# Fitting a minibinder to steroid delta-isomerase

A proline just short of the C terminus marks this site on bacterial steroid delta-isomerase, beside strands rich in valine and isoleucine.

Target sequence: MESIHCPPFAALVQRQLDAYNAHDAGAFAACFSADVRCQRHPDDAPFLLGREALQAFYARERFVHAALHAHLAHRIDLGARVIDHERVVGLPGGPREVVAIYQQGTDGLIGRVWFVAPA

Starting 64-residue binder: SYEEQAKAILANGDNVSDAEMRRAQELAQLHLIQYYRENGLSPERARRRAAEGNFDDFGPRRSQ

Predicted complex (target, then binder):
């Protein structure tokens, strides 16, 4: 089978992070499935449903902050799942520590994300 | 450790149930709480650091 044309899922997660840190809403959203679901623990309902909603949210609520940057503190690569511990700076309210759990969708893109914060 | 326990759950490919995914999220949260305690951090202290030039006023949002 032709693995040469199927880069590891963690490389896609890194591409998503690079686009986030470039504040590039189009490149960021392109890393996610059209029907991506993003959830904030402990909520069961997604706070973002779909690539279009995700792109609009990040453009409007995140990428407007010129100093926004997510520093990757630690990554656990489990193949179709990746766990990132990030320190995010440049948002109102000060630095935040977030764990993002990424799950690869059937289209090979990021299909689900769970965000976890200390409280 | 909480991190090792979360990793063990999430390494199981297609065999991670909704309940196990929720448990992994709980473990990730416990890891972050421990990280904050070990580093003397709190949401309030993070806000204070930003006011001193350390980029902060988070509000209650729980995501990147």
């Amino acid at each position: 089978m032709e693995s040469i044309h199927c880069p590891p899922f963690a490389a896609l997660v890194q591409r998503q992070l690079d686009a986030y840190n470039a504040h590039d809403a189009g490149a960021f959203a392109a890393c996610f499935s059209a029907d991506v679901r993003c959830q904030r623990h402990p909520d069961d309902a997604p706070f973002l449903l779909g690539r279009e909603a995700l792109q609009a949210f990040y453009a409007r609520e995140r990428f407007v902050h010129a100093a926004l940057h997510a520093h990757l503190a630690h990554r656990i690569d489990l193949g179709a799942r990746v766990i990132d511990h990030e320190r995010v700076v440049g948002l109102p309210g000060g630095p935040r520590e977030v764990v993002a759990i990424y799950q690869q969708g059937t289209d090979g893109l990021i299909g689900r994300v769970w965000f976890v914060a200390p409280a | 450790s909480y991190e090792e326990q979360a990793k063990a759950i999430l390494a199981n490919g297609d065999n991670v149930s909704d309940a196990e995914m929720r448990r992994a999220q709980e473990l990730a949260q416990l890891h972050l709480i421990q990280y904050y305690r070990e580093n003397g951090l709190s949401p309030e202290r993070a806000r204070r650091r930003a006011a001193e030039g350390n980029f902060d006023d988070f509000g209650p949002r729980r995501s990147q």

Every structure and binding effect described here is computed rather than measured. Replacements are always in the binder, and each design is built on and compared with the best design so far.

## Around the target's C terminus and Gly93 loop

Q: Binder Pro43, in helix 3, has no steady target contact. Suppose Pro43Leu is introduced. What happens to binding?

A: It is predicted to improve greatly, and Leu43 is kept. Leucine only grazes target Pro118, while binder Arg49 settles against target Gly93. Removing proline may steady the helix.

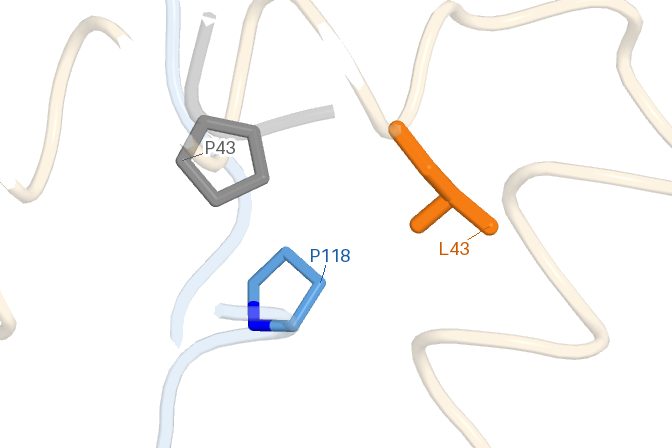
Pro43Leu near target Pro118, with the old binder overlaid on the new pose, the old side chain gray, the new orange and the target blue. These views use one predicted model apiece and draw its polar contacts as dashes; the text counts only contacts that most of the models share.

Q: Binder Gln29, in helix 2, touches target Val116 and Pro118 and hydrogen-bonds to the Ala117 backbone. Is Gln29Phe enhancing, neutral or detrimental?

A: Strongly detrimental, by prediction. No reliable pose emerges. Phenylalanine cannot make that hydrogen bond and may be too bulky.

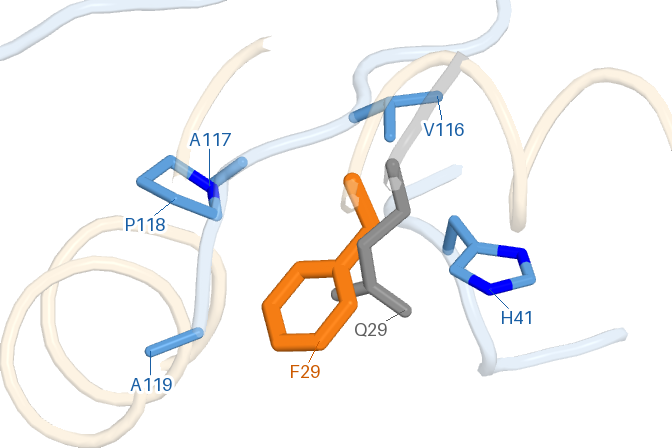
Gln29Phe overlaid on the earlier pose, near target His41, Val116, Ala117 and Pro118.

Q: Binder Arg49, in helix 3, hydrogen-bonds to the target backbone at Gly93 and Pro95. Is Arg49Leu a help, a hindrance or neither?

A: A large predicted hindrance. Leucine makes no lasting contact, probably because it is shorter and offers the loop no hydrogen bond.

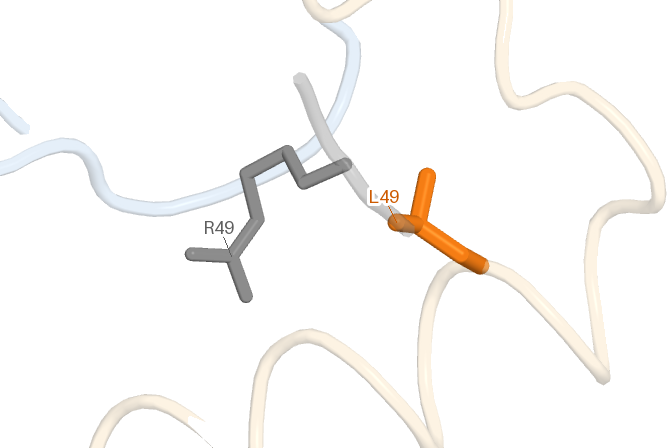
Arg49Leu, with the old binder overlaid on the new pose.

## Across the target's strands

Q: Binder Tyr35, in helix 2, rests on target His85 and Glu97. Would Tyr35Gln beat the best design so far?

A: Probably not; it is predicted to fall short. Glutamine merely brushes His85, suggesting that the ring's broad surface matters.

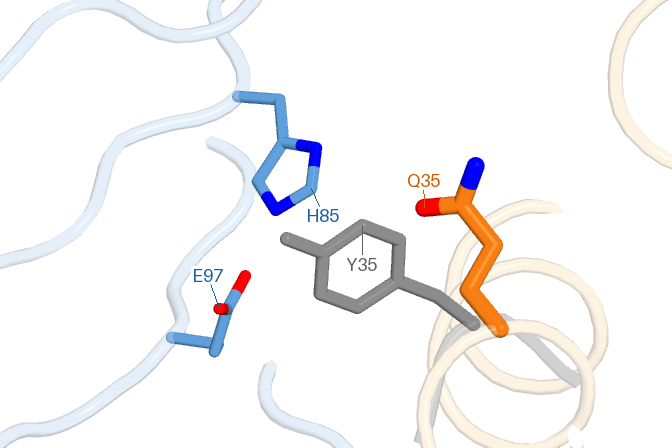
Tyr35Gln beside target His85 and Glu97.

Q: Binder Val16, in a loop, leans on target Arg81. Is the effect of Val16Asp positive, negative or null?

A: Strongly negative in the model, which finds no dependable pose. Although aspartate can pair with arginine, nonpolar packing seems more useful here.

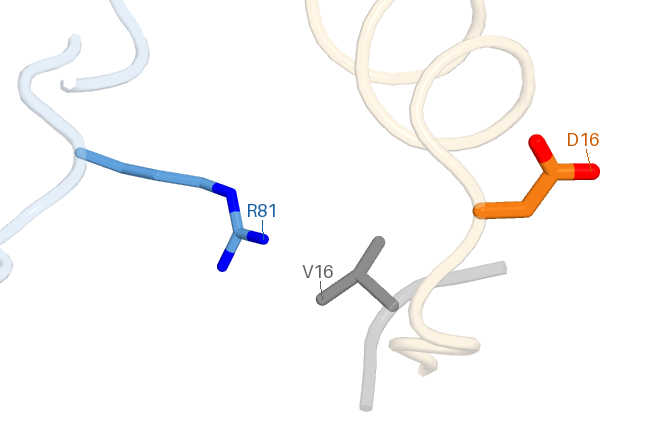
Val16Asp overlaid on the earlier pose, beside target Arg81.

Q: Binder Leu32, in helix 2, nestles among target His85, Val98, Val99, Val116, Ala117 and Pro118. What would Leu32Trp do to binding?

A: It would probably weaken sharply. The binder cannot be placed with confidence, plausibly because the indole overfills the pocket.

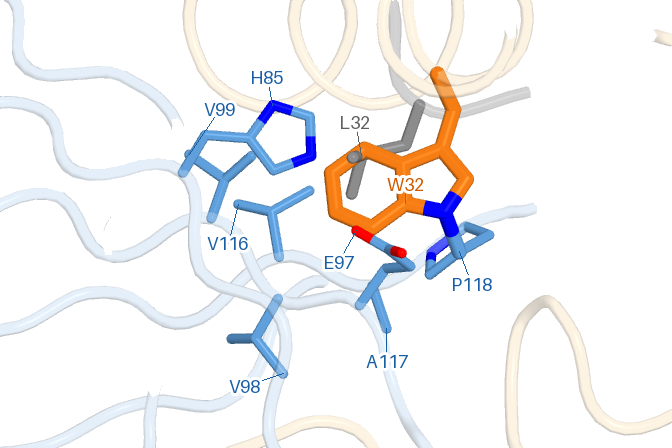
Leu32Trp among target His85, Val99, Val116 and Pro118.

## The binder's ends and outer contacts

Q: Binder Ser63, in the tail, hydrogen-bonds to target Arg40 and Arg62 and touches target Phe47 and Phe115. How would you classify Ser63Leu?

A: Neutral in the prediction, and not kept. Leucine loses these contacts, suggesting that they contribute little.

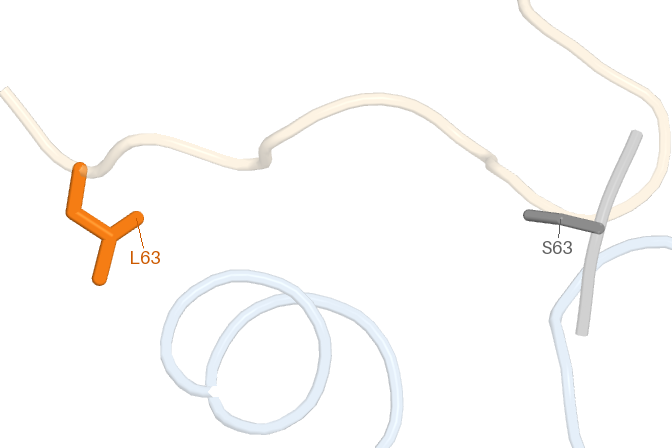
Ser63Leu, with the old binder overlaid on the new pose.

Q: Binder Lys7, in helix 1, lies against target Ile76 and Leu78. What is your verdict on Lys7Ala?

A: A predicted help, and Ala7 is carried forward. Alanine touches the same nonpolar pair, perhaps benefiting from the absence of charge. Elsewhere, binder His31 gains a hydrogen bond to target His85.

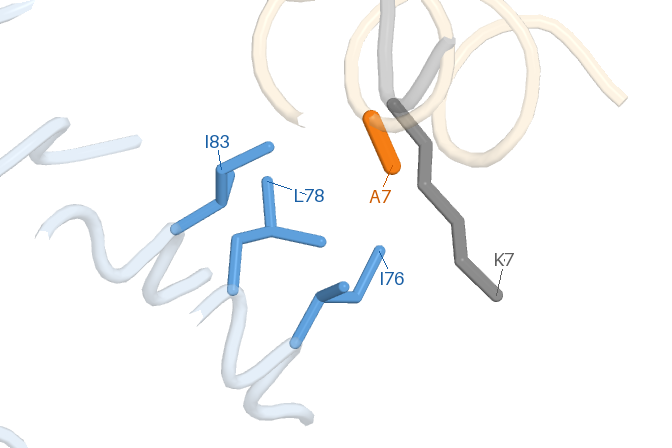
Lys7Ala beside target Ile76, Leu78 and Ile83.

Q: Binder Glu26 (helix 2) grazes target His41, and binder Asp57 (helix 3) grazes target Glu61. The tail's Arg62 contacts target Arg40, His41 and Ala117 and forms a salt bridge with target Asp43. Would Glu26Asp/Asp57His/Arg62Lys outdo the best design so far?

A: Probably not; they are predicted to be even, so nothing is kept. The pose shifts and Asp26 hydrogen-bonds to target His41, while His57 and Lys62 make no steady contact. Gains and losses may cancel.

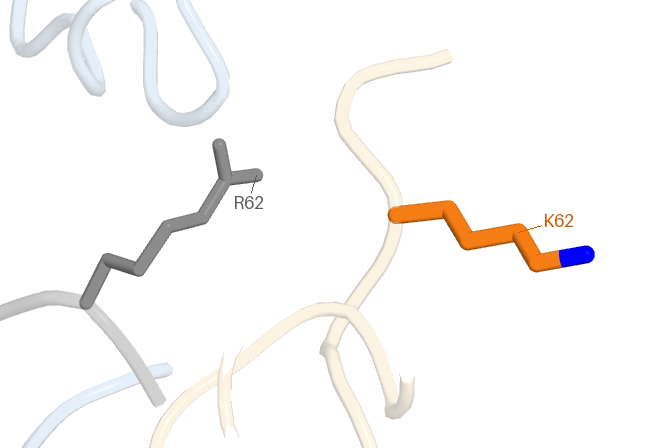
Arg62Lys, with the old binder overlaid on the new pose.

Q: Binder His31 (helix 2) hydrogen-bonds to target His85, binder Arg49 now only skims target Gly93, and binder Ser63 bonds to target Arg40, Arg62 and the Arg96 backbone. Is His31Met/Arg49Tyr/Ser63Arg positive, negative or null?

A: Null, as computed, and not retained. In a shifted pose, Met31 rests on target His85, Tyr49 bonds to the target backbone at Pro92 and Gly93, and Arg63 disengages. Their effects cannot be separated here.

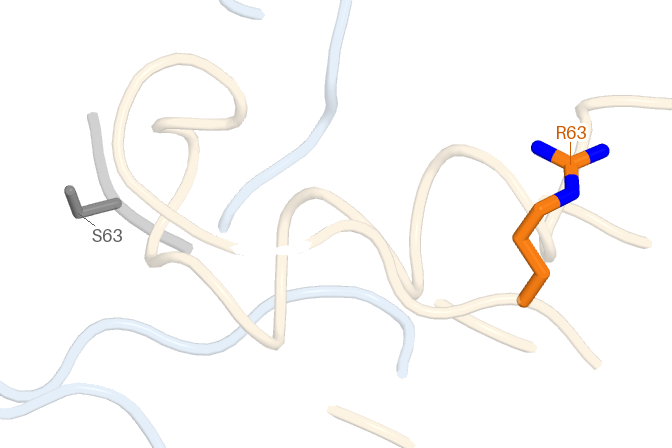
Ser63Arg, with the old binder overlaid on the new pose.

Q: Binder Arg62 pairs with target Asp43 and contacts target Arg40, His41 and Ala117. Suppose Arg62Glu reverses its charge. What follows?

A: Probably little change in binding, and arginine stays. Glutamate touches only Ala117, so the salt bridge appears dispensable.

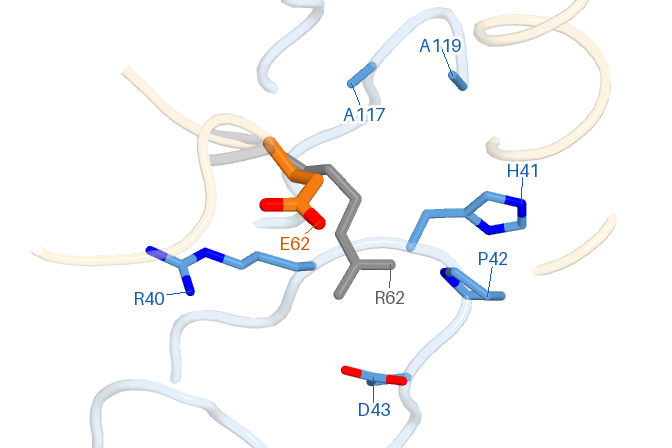
Arg62Glu near target Arg40, His41, Asp43 and Ala117.

## The face of helix 2

Q: Binder Leu32 now touches target His85, Glu97, Val98, Val99, Ala117 and Pro118. Is Leu32Phe enhancing, neutral or detrimental?

A: Highly detrimental to predicted affinity. Phenylalanine reaches the same residues, but binder Ile33 loses target Pro118. The rigid ring may fit poorly and displace its neighbour.

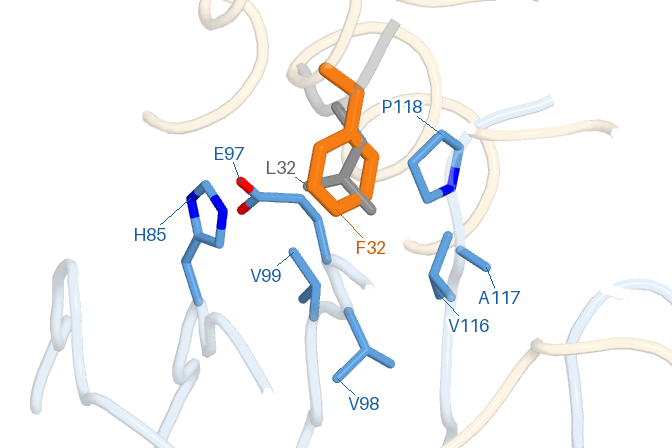
Leu32Phe among target His85, Glu97, Val99 and Pro118.

Q: Binder Gln25 hydrogen-bonds to target His41 and lies against target Trp114 and Val116. Does Gln25Met help or hinder?

A: Neither, by prediction, so glutamine remains. Methionine keeps the packing without the hydrogen bond, suggesting that packing suffices.

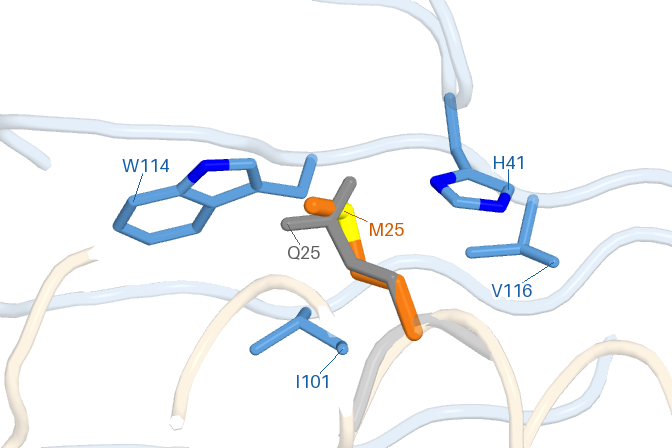
Gln25Met beside target His41, Ile101, Trp114 and Val116.

Q: Binder Leu32 fills the pocket between target His85, Val99 and Pro118. If Leu32Gln were built, would it beat the best design so far?

A: Probably not; it is expected to fall far short. Glutamine bonds to the target's Val116 backbone but loses target His85, Glu97 and Val98. Together with the aromatic replacements, this suggests that the pocket needs both leucine's shape and its nonpolar character.

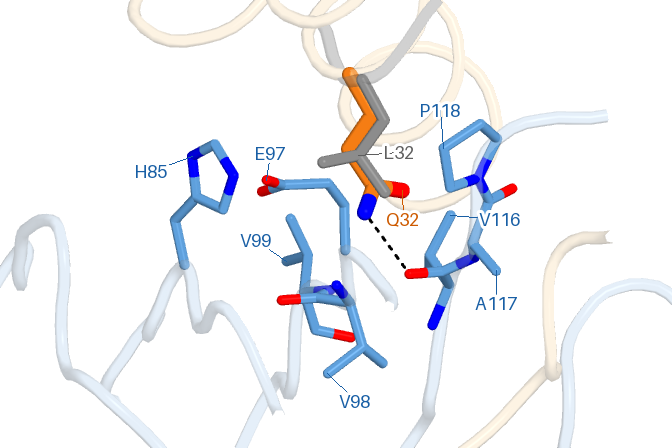
Leu32Gln among target His85, Val99, Val116 and Pro118.

## The sheet and its flanking loops

Q: Binder Gly13, in a loop, hydrogen-bonds through its backbone to target Arg81. Is Gly13Tyr positive, negative or null?

A: Null in the model, and glycine stays. Tyrosine trades that bond for contact with target Ala80, apparently an even exchange.

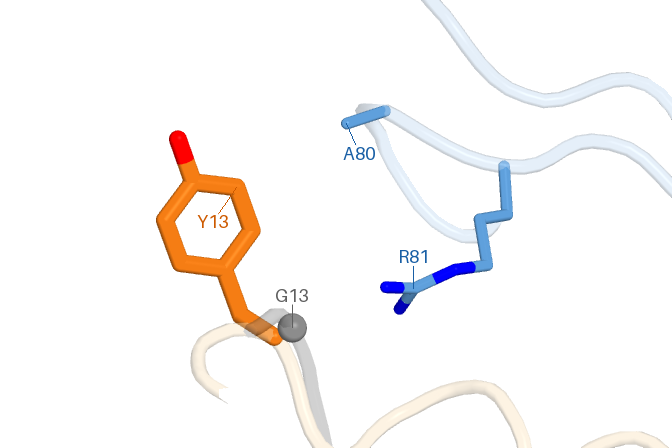
Gly13Tyr beside target Ala80 and Arg81.

Q: Binder Tyr35 still covers target His85 and Glu97. Suppose Tyr35Gln is made with Ala7 present. What happens to binding?

A: It is again predicted to weaken. Glutamine hydrogen-bonds to target Arg87, which seemingly cannot repay the lost ring packing.

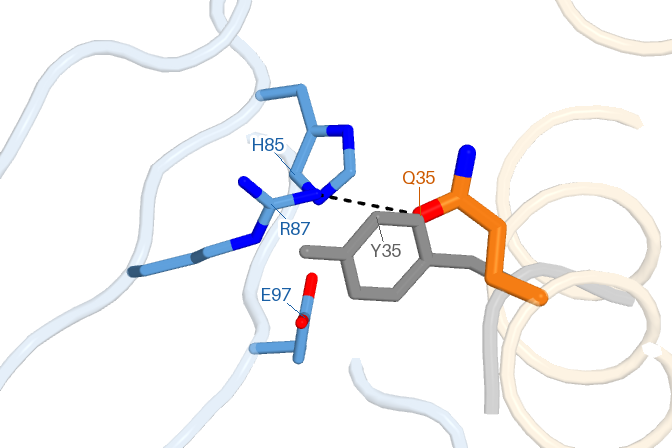
Tyr35Gln near target His85, Arg87 and Glu97.

Q: Binder Leu10, in helix 1, sits against target Arg81, Ile83 and Ile101, its backbone bonding to Arg81. How would you classify Leu10Trp?

A: Detrimental, as modelled. Tryptophan reaches target Leu78 but loses Ile101 and the backbone bond, and binder Ala7 loses its packing. The larger ring probably unseats helix 1.

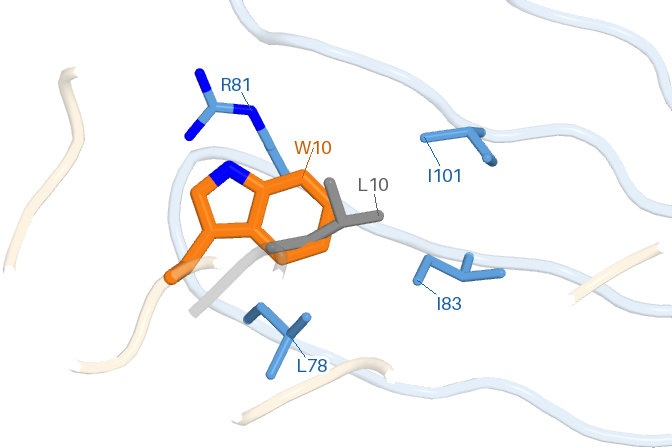
Leu10Trp beside target Leu78, Arg81, Ile83 and Ile101.

Q: Binder Arg49 lightly touches target Gly93. Is Arg49Tyr alone a help, a hindrance or neither?

A: Neither, in the prediction, and arginine stays. Tyrosine meets Gly93 and bonds to its backbone. Given leucine's result, a long side chain capable of hydrogen bonding seems to suit this loop.

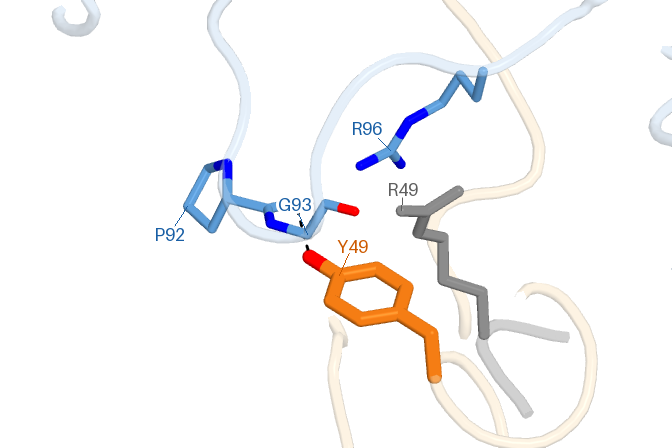
Arg49Tyr near target Pro92, Gly93 and Arg96, with the old binder overlaid on the new pose.

Q: Binder Glu3 (helix 1) bonds to target His74 and touches target Ile76. Binder Asp56 (helix 3) grazes target Glu61, and binder Ser63 contacts target Arg40, Phe47, Arg62, Arg96 and Phe115. Would Glu3Leu/Asp56Gly/Ser63Ala beat the best design so far?

A: Most likely, yes; predicted binding improves, and all three are kept. Leu3 lies on target Ile76, Ile83 and Val99, while Gly56 and Ala63 make no steady contact. Binder Asp57 gains a salt bridge with target Arg96. The added nonpolar packing may contribute, but no single replacement can be credited.

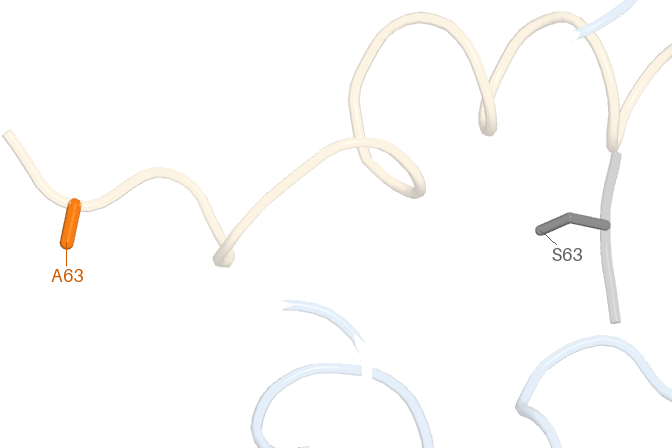
Ser63Ala, with the old binder overlaid on the new pose.

## The whole interface

The best design overall carries Glu3Leu/Lys7Ala/Pro43Leu/Asp56Gly/Ser63Ala. It is predicted to bind far better than the start, with a confidently modelled interface.

Final sequence: SYLEQAAAILANGDNVSDAEMRRAQELAQLHLIQYYRENGLSLERARRRAAEGNFGDFGPRRAQ

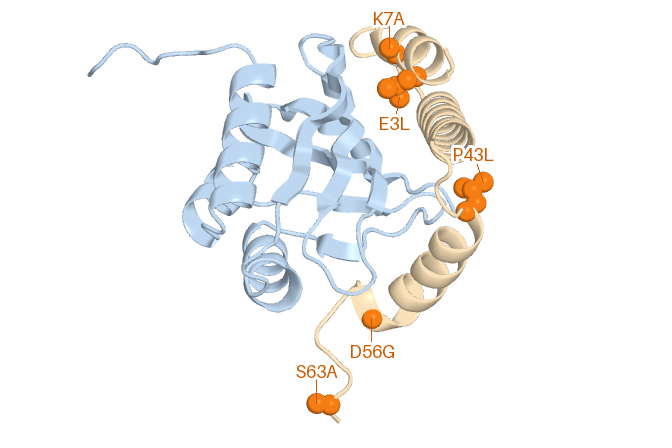
The final complex, with the target pale blue, the binder pale orange and side chains that differ from the start as orange spheres.

The predictions favor a closely fitted helix 2. Binder Leu32 fills the pocket between target His85, Val99 and Pro118, binder Gln29 bonds to the target's Ala117 backbone, and binder Tyr35 lays its ring on target His85 and Glu97.

They also favor small or medium nonpolar side chains at binder positions 7, 10 and 16, and possibly 3, along the target surface from Ile76 to Ile83. In helix 3, they prefer leucine to proline at 43, and a long hydrogen-bond donor, arginine or tyrosine, at 49. Binder positions 13, 25, 62 and 63 tolerate the replacements tried.

The changes to avoid, on these predictions, are bulky rings at binder positions 10, 29 and 32, glutamine at 32 or 35, aspartate at 16 and leucine at 49.